# Shaping a minibinder against flavodoxin

The target was a bacterial flavodoxin, a member of a family of small electron-transfer proteins that carry a flavin cofactor. The site was a mostly helical patch of aromatic and aliphatic side chains, with lysines and neighbouring loops alongside them. The binder was a helical miniprotein of 70 residues.

Target sequence: MKTAIVYYSLNGNTEQTANKIAEKIGADLIPVRPVKAYPDTGFAKLFWGGKSVVMGEKPKLQSYTFDADKYDLIIFGSPVWANTIAPPLRTFIVENLSALKGKKFAGITCFTAGGGDKALAKLKGYLGIDSLVAELFLADPKDKPDPANEQKISEFCEKIK

Starting binder sequence: MTREEFKKLSKRQKVSYLFWLDQNGYYGTNTVKDFLNELFSPDELDEIFDEKNDDFTDEDEAFYDELKAQ

In silico complex, binder last:
């Protein structure tokens, strides 16, 4: 099954996870980056990240290549921001919505304090679908390594096969 | 946070506390947006979110550290 991992990462937790999964299953990596980067430390992180979520922003993205016809499965990878996916992925979905029709989807969330289930519910809503073929929930996998994360990643990859 | 503590916050700190409440699930995002619009006029929000005014202070960082400790 030809697979792309489309992901946004602020502080590397989602990026590390996406890279591990891409290596295991042979997926293409498609990083999504806003033209204006969000701060990743301090008060500024809360202030500008919070604004983006609360004001419903769809930030402009840096150039990327996404040929939807190459893929049968799209995996979305996101940190959890206020129980939803990060705003750059909302922009990606809006820009590609017609091309995403009829694909299979899976979801990866990385979070500090939970909310991954709610974030993936929002993702399904944006995509207009009822289900994901697999879901992965990791708590700060780069910043707070946990041996149990490897089992969760392996189980996620088995569901995709 | 008490009402008296909230009243003493700067505009940027008040806004960020509301965003912290959203991030931690105390209120839904639409509810937090409504609180924001009740507290500040559109012109005030334009000023608060003006990117040229990004000179966050040591008091702002201390406030953020206090929120993280909750």
């Amino acid at each position: 099954m030809k697979t792309a991992i489309v992901y946004y990462s602020l502080n590397g937790n989602t990026e590390q996870t996406a890279n591990k999964i891409a290596e295991k299953i042979g997926a293409d990596l498609i990083p999504v980056r806003p033209v204006k980067a969000y701060p990743d430390t301090g008060f500024a992180k809360l202030f500008w990240g919070g604004k983006s979520v609360v004001m419903g922003e769809k930030p402009k993205l840096q150039s990327y290549t996404f040929d939807a016809d190459k893929y049968d499965l799209i995996i979305f990878g996101s940190p959890v921001w206020a129980n939803t996916i990060a705003p750059p992925l909302r922009t990606f979905i809006v820009e590609n919505l017609s091309a995403l029709k009829g694909k299979k989807f899976a979801g990866i969330t990385c979070f500090t304090a939970g909310g991954g289930d709610k974030a993936l519910a929002k993702l399904k809503g944006y995509l207009g679908i009822d289900s994901l073929v697999a879901e992965l929930f990791l708590a700060d996998p780069k910043d707070k390594p946990d041996p149990a994360n490897e089992q969760k990643i392996s189980e996620f990859c088995e569901k995709i096969k | 946070m008490t009402r008296e503590e909230f009243k003493k916050l700067s505009k940027r700190q008040k806004v960020s506390y509301l965003f912290w409440l959203d991030q931690n699930g105390y209120y839904g995002t639409n509810t937090v947006k409504d609180f924001l619009n009740e507290l500040f006029s559109p012109d005030e929000l334009d000023e608060i979110f003006d990117e040229k005014n990004d000179d966050f202070t040591d008091e702002d960082e201390a406030f953020y550290d206090e929120l993280k400790a909750q």

Every structure and outcome here was predicted by computer, and none was measured in an experiment. Each mutant carried an edit to the binder and was compared with the parent sequence, meaning the best design up to that point.

## The fourth helix and the loop after it

The first mutant changed Phe49 to Ser in the binder's fourth helix, where the phenyl ring had rested against target Phe47 and Lys51. Predicted affinity fell steeply. The mutant could not be placed on the target with confidence, so there were no new contacts to inspect. A phenyl ring can cover both another ring and the hydrocarbon stem of a lysine, and serine was probably too small and polar to do either.

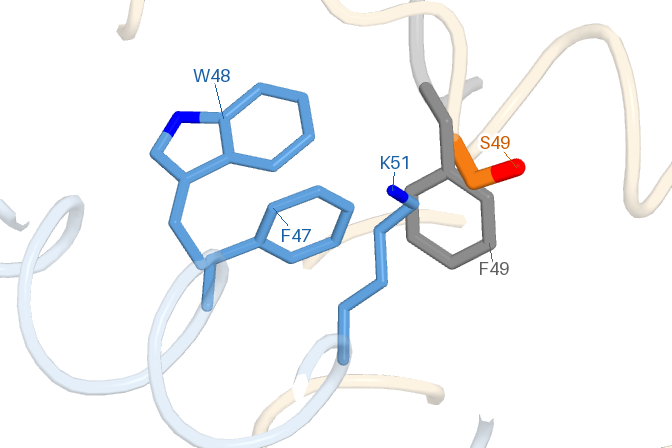
Phe49 to Ser, with the old side chain in gray, the new one in orange, and target Phe47, Trp48 and Lys51 in blue. Dashes in these pictures mark polar contacts in a single prediction; the discussion ignores those that don't recur across predictions.

In the following loop, binder Glu51 formed a salt bridge with target Lys36 and lay against target Trp48. Changing Glu51 to Ser left predicted affinity about level, and the parent sequence was retained. The serine only grazed those residues, which suggested that the bridge contributed little, as is common for charge pairs exposed to water.

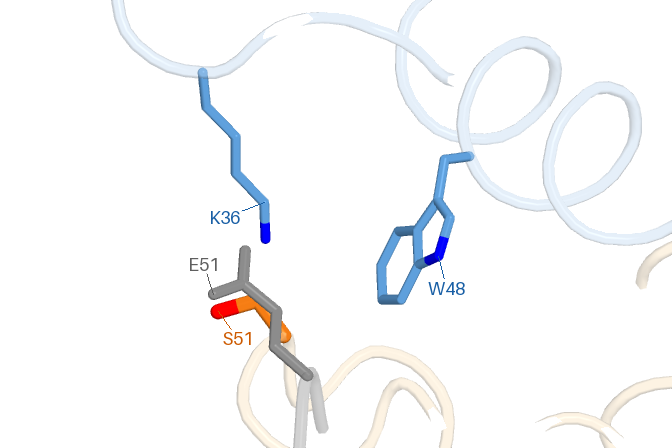
Glu51 to Ser, beside target Lys36 and Trp48.

## The face of the second helix

Next came Phe19 to Gly. From the binder's second helix, this ring had reached target Phe47, Gly50, Lys51 and Val54. The modelled interface deteriorated severely, and no reliable bound arrangement emerged. Target Gly50 has no side chain, so it probably left a hollow among its larger neighbours that the ring had filled and a glycine could not.

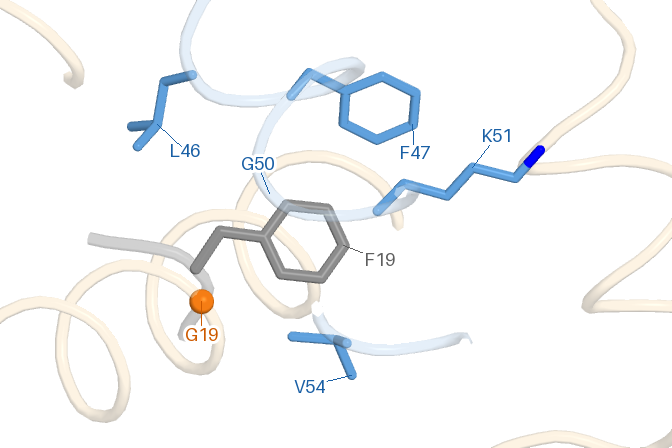
Phe19 to Gly, facing target Phe47, Gly50, Lys51 and Val54.

Phe19 to Ser offered the same target residues a small hydroxyl-bearing side chain. Again there was a large drop in predicted affinity, and the binder's position was uncertain. Serine suits a helix somewhat better than glycine does, so the missing nonpolar bulk seemed a likelier explanation than glycine's flexibility alone.

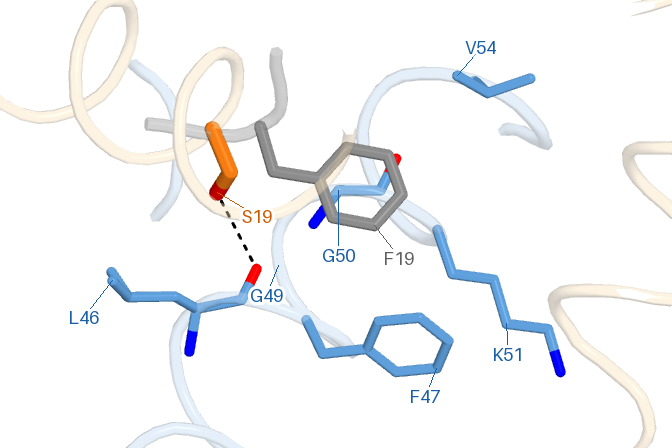
Phe19 to Ser, shown with target Phe47, Gly50, Lys51 and Val54.

One helical turn along, Gln23 to Ile replaced a residue that only skimmed target Leu46, Gly50 and Ala82. Predicted affinity hardly moved, and the edit was not kept. Isoleucine made equally faint contact, apparently finding little surface to bury. Elsewhere, binder Phe19, Thr29 and Val32 lost contact with target Phe47, Val53 and Val54, respectively, without an evident net cost.

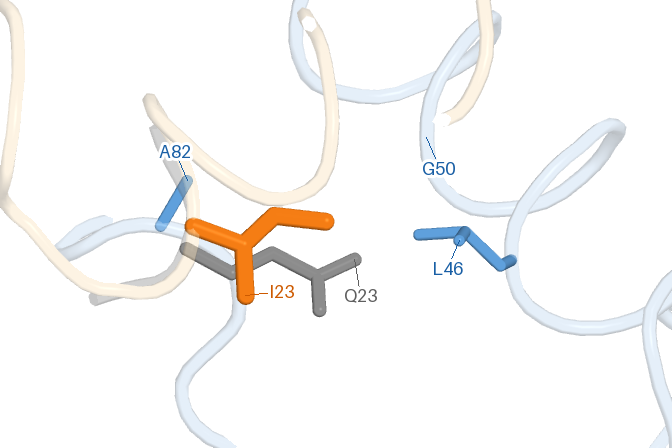
Gln23 to Ile, near target Leu46, Gly50 and Ala82.

Phe19 to Val put a short, branched hydrocarbon where the ring had met target Phe47, Gly50, Lys51 and Val54. Predicted affinity fell sharply, leaving no trustworthy model of the complex. Being nonpolar was apparently not enough here: valine probably lacked the reach and broad face needed to span this patch.

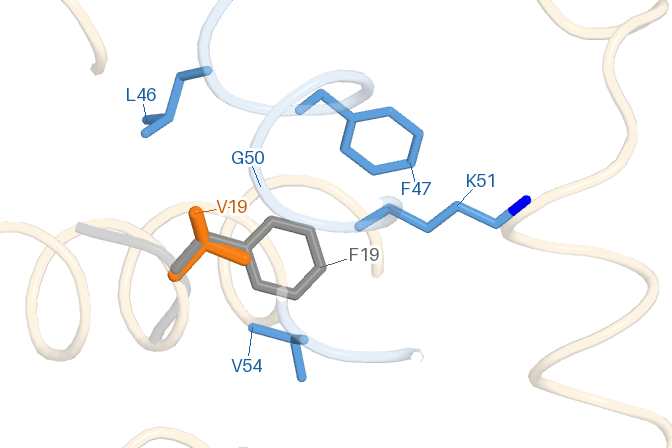
Phe19 to Val, opposite target Phe47, Gly50, Lys51 and Val54.

Phe19 to Tyr added a hydroxyl to the ring lying on that same patch. The modelled interface deteriorated, though less than with the smaller replacements. Tyrosine touched the same target residues, and binder Phe49 gained contact with target Met55, but binder Asp22 lost target Val54 and binder Thr29 lost target Val53. The ring probably preserved the general fit, while the hydroxyl may have been awkward to accommodate in nonpolar surroundings.

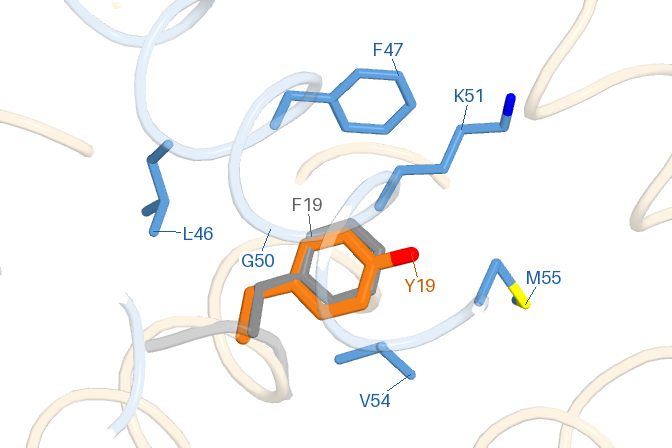
Phe19 to Tyr, among target Phe47, Gly50, Lys51, Val54 and Met55.

## Beside the target's phenylalanines

In the binder's fifth helix, Asp60 to Ser altered a residue lying against target Phe43. The modelled interface was about as good as before, and the parent sequence stood. Serine still met that ring, so the contact did not seem to need a charge. Binder Phe49 picked up target Trp48, while binder Arg12 lost touch with target Phe43.

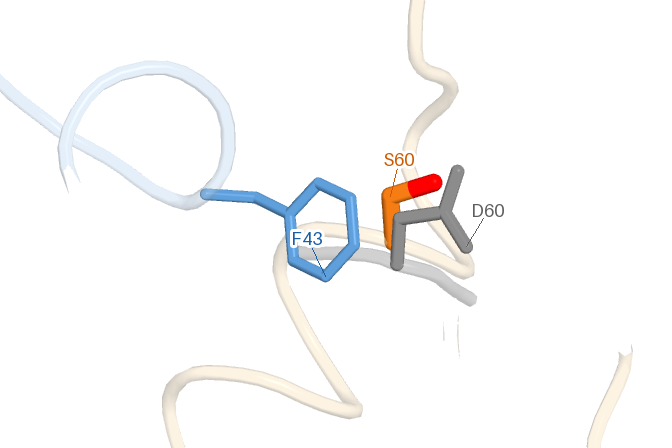
Asp60 to Ser, next to target Phe43.

Phe49 to Glu placed an acidic side chain where the ring had covered target Phe47 and Lys51. The fall in predicted affinity was large, and the binder had no dependable placement. Glutamate could in principle pair with the lysine, but, like serine at this position, it probably could not replace the ring's nonpolar packing.

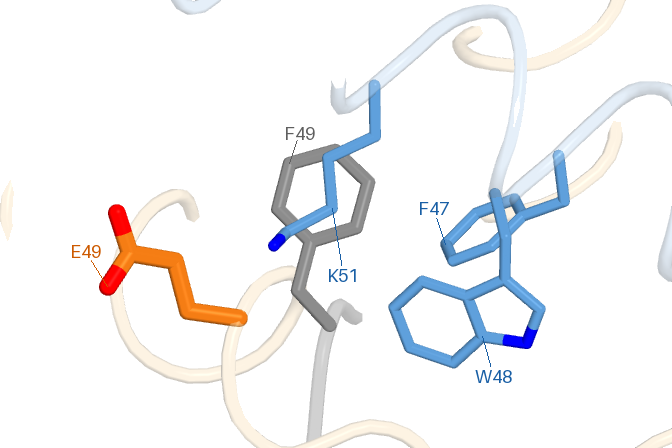
Phe49 to Glu, with target Phe47, Trp48 and Lys51.

## Around the target's Val54

Binder Asp22, in the second helix, sat against target Val54 and Ala82. With the edit Asp22 to Asn, predicted affinity rose, and this mutant became the parent sequence. Asparagine only brushed target Val53, Val54 and Ala82, while binder Lys33 and Phe49 both gained contact with target Met55. Holding a charge against nonpolar groups is costly, so a neutral amide of similar size may have relieved that penalty and let nearby side chains settle.

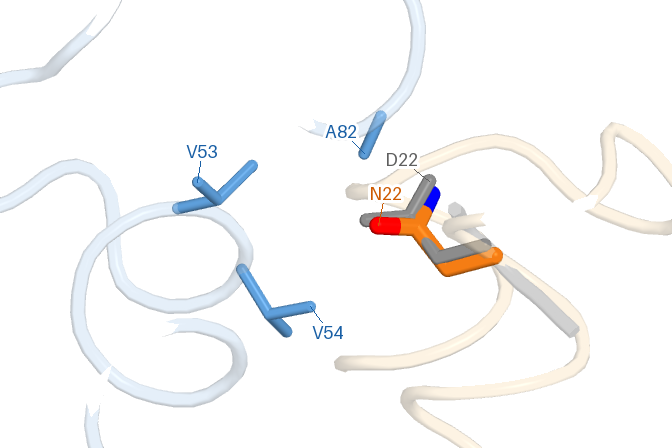
Asp22 to Asn, beside target Val53, Val54 and Ala82.

On this new parent sequence, Phe19 to Asp replaced the ring that still touched target Phe47, Gly50, Lys51 and Val54. The modelled interface deteriorated greatly, and how the mutant would sit was unresolved. Aspartate probably combined two problems, leaving the ring's space unfilled and bringing a charge to a largely nonpolar surface.

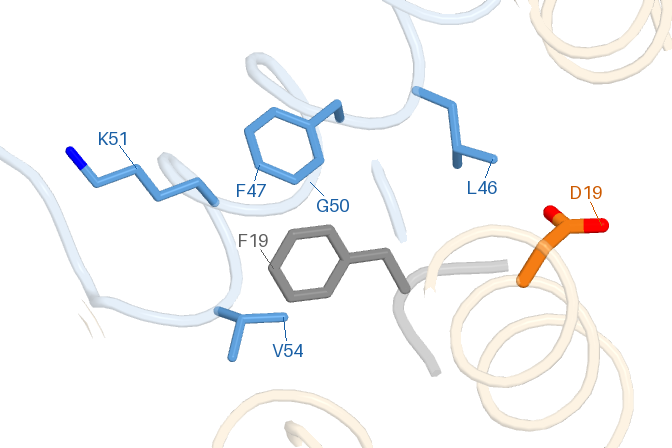
Phe19 to Asp, laid onto the earlier design's pose, with target Phe47, Gly50, Lys51 and Val54.

## Along the target's aromatic stretch

Glu51 to Val changed the binder loop residue that paired with target Lys36 and leaned on target Trp48. Predicted affinity held steady, so the edit was set aside. Valine gave up the salt bridge and nestled against target Phe47 and Trp48, and binder Asn53 gained a hydrogen bond to that tryptophan. Meanwhile, binder Val15 lost target Phe47 and binder Lys33 lost target Met55. These changes may have cancelled, although the earlier serine result suggested that the position was simply tolerant.

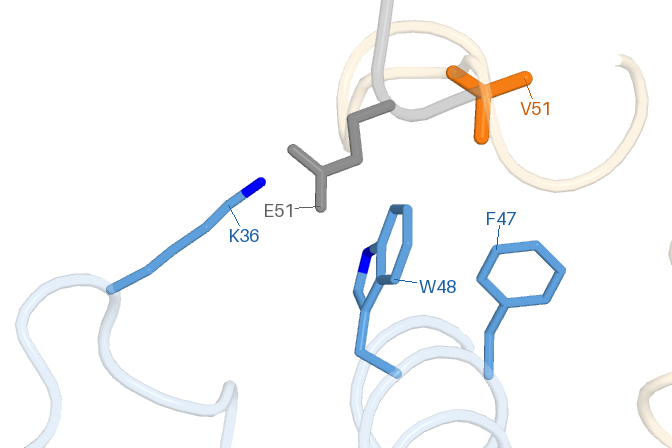
Glu51 to Val, near target Lys36, Phe47 and Trp48.

Ser16 to Gly removed a side chain of the second helix that had touched target Phe43 and Leu46. The modelled interface improved, and the edit joined Asn22 in the parent sequence. Glycine had only glancing contact with target Phe43, Leu46 and Phe47, but binder Glu51 gained a salt bridge to target Lys51, binder Glu61 met target Gly42, and binder Phe63 met target Phe43. Although glycine usually destabilizes a helix, clearing a hydroxyl from this nonpolar spot may have allowed a closer fit around it.

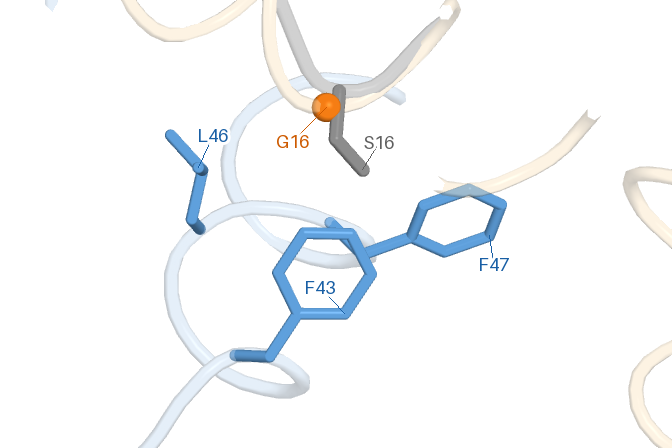
Ser16 to Gly, facing target Phe43, Leu46 and Phe47.

## The rim and the fifth helix

Binder Gln23 now lay in faint contact with target Leu46 and Ala82. Changing Gln23 to Glu made no appreciable difference to predicted affinity, and glutamine stayed. The glutamate formed a hydrogen bond to the backbone of target Ala82. Such a bond can merely replace one made with water, which may explain why it brought no gain.

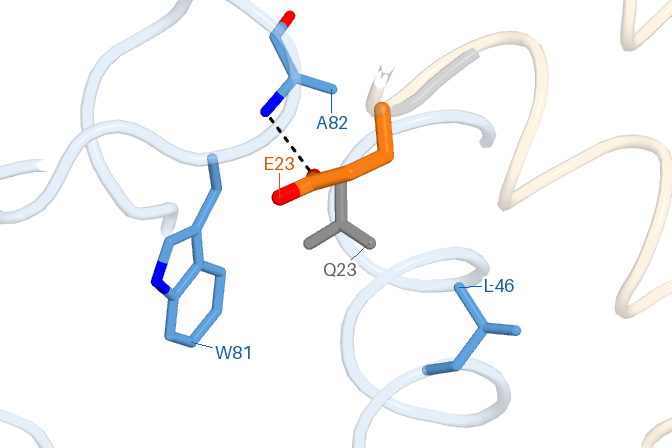
Gln23 to Glu, with target Leu46, Trp81 and Ala82.

In the fifth helix, Phe63 to Met exchanged a ring resting on target Phe43 for a flexible nonpolar chain. The modelled interface neither improved nor deteriorated noticeably, and the edit was not carried forward. Methionine maintained the contact, suggesting that this position did not require an aromatic ring.

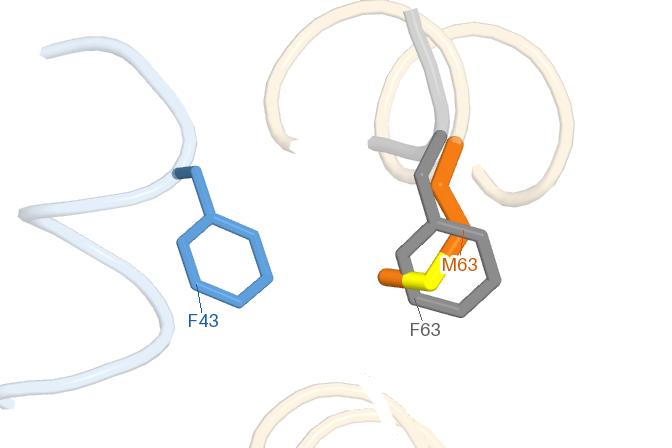
Phe63 to Met, beside target Phe43.

Glu61 to Asp shortened a binder side chain that lay against target Gly42 and Phe43 and hydrogen-bonded to the latter's backbone. Predicted affinity was essentially unchanged, as was the choice of parent sequence. Aspartate kept the hydrogen bond but lost the packing, which therefore seemed dispensable. The value of the bond itself remained untested.

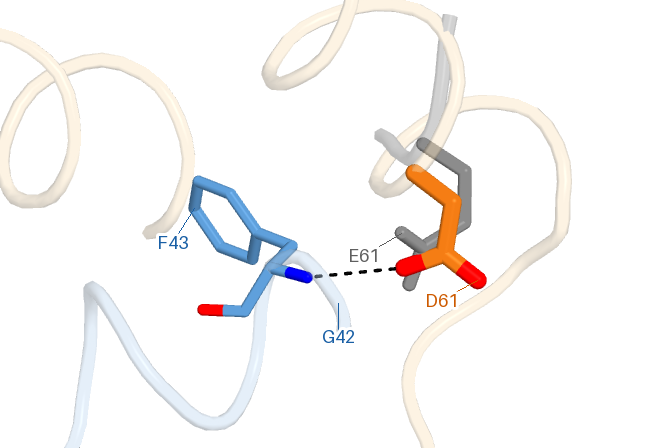
Glu61 to Asp, near target Gly42 and Phe43.

Tyr64 to Thr replaced a binder ring that spanned target Gly42, Phe43 and Leu46. Predicted affinity stayed near that of the parent sequence, which was retained. Threonine touched only target Phe43, and binder Glu61 stopped packing against that same residue. The contacts did not explain why these losses cost so little.

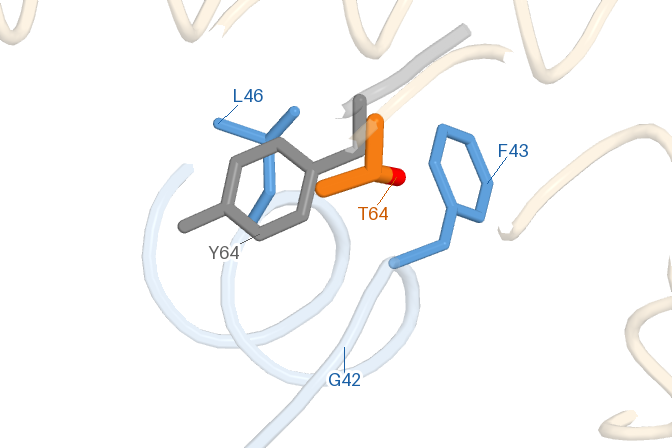
Tyr64 to Thr, with target Gly42, Phe43 and Leu46.

## The interface as a whole

The best design carried Asp22 to Asn and Ser16 to Gly, and its predicted affinity was far above that of the starting binder.

Final binder sequence: MTREEFKKLSKRQKVGYLFWLNQNGYYGTNTVKDFLNELFSPDELDEIFDEKNDDFTDEDEAFYDELKAQ

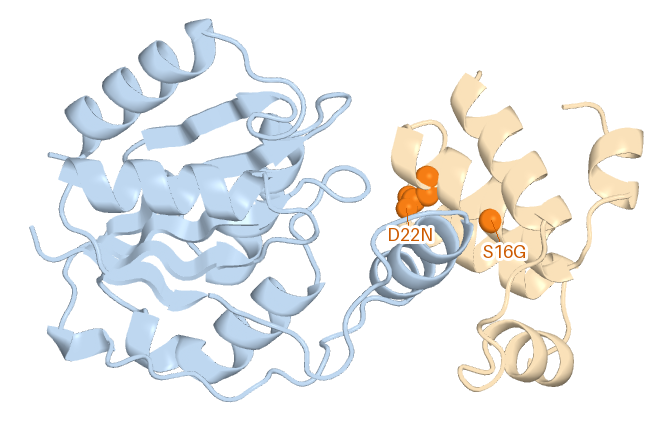
The whole final complex, with the target in pale blue, the binder in pale orange, and the edits Ser16 to Gly and Asp22 to Asn marked by orange spheres.

The predictions favored a binder built around phenylalanines at positions 19 and 49. Binder Phe19 lay over target Gly50, between target Phe47, Lys51 and Val54, while binder Phe49 covered target Phe47, Lys51 and Met55. Small or acidic replacements were the ones to avoid at both positions, and at position 19 even tyrosine lowered predicted affinity. Other nonpolar residues, including binder Trp20, Ile48 and Phe56, also met the target, but their importance was not tested.

Beside these anchors, the models preferred unobtrusive residues: glycine over serine at binder position 16, facing target Phe43 and Leu46, and neutral asparagine over aspartate at binder position 22, near target Val54. Both edits reduced the residue's own contact while new contacts appeared elsewhere.

Binder positions 23, 51, 60, 61, 63 and 64 tolerated the substitutions tried, even when a salt bridge was lost or a hydrogen bond added. Overall, the predictions favored broad nonpolar rings on the target's helical patch, without a hydroxyl or negative charge crowding that patch from the binder's second helix.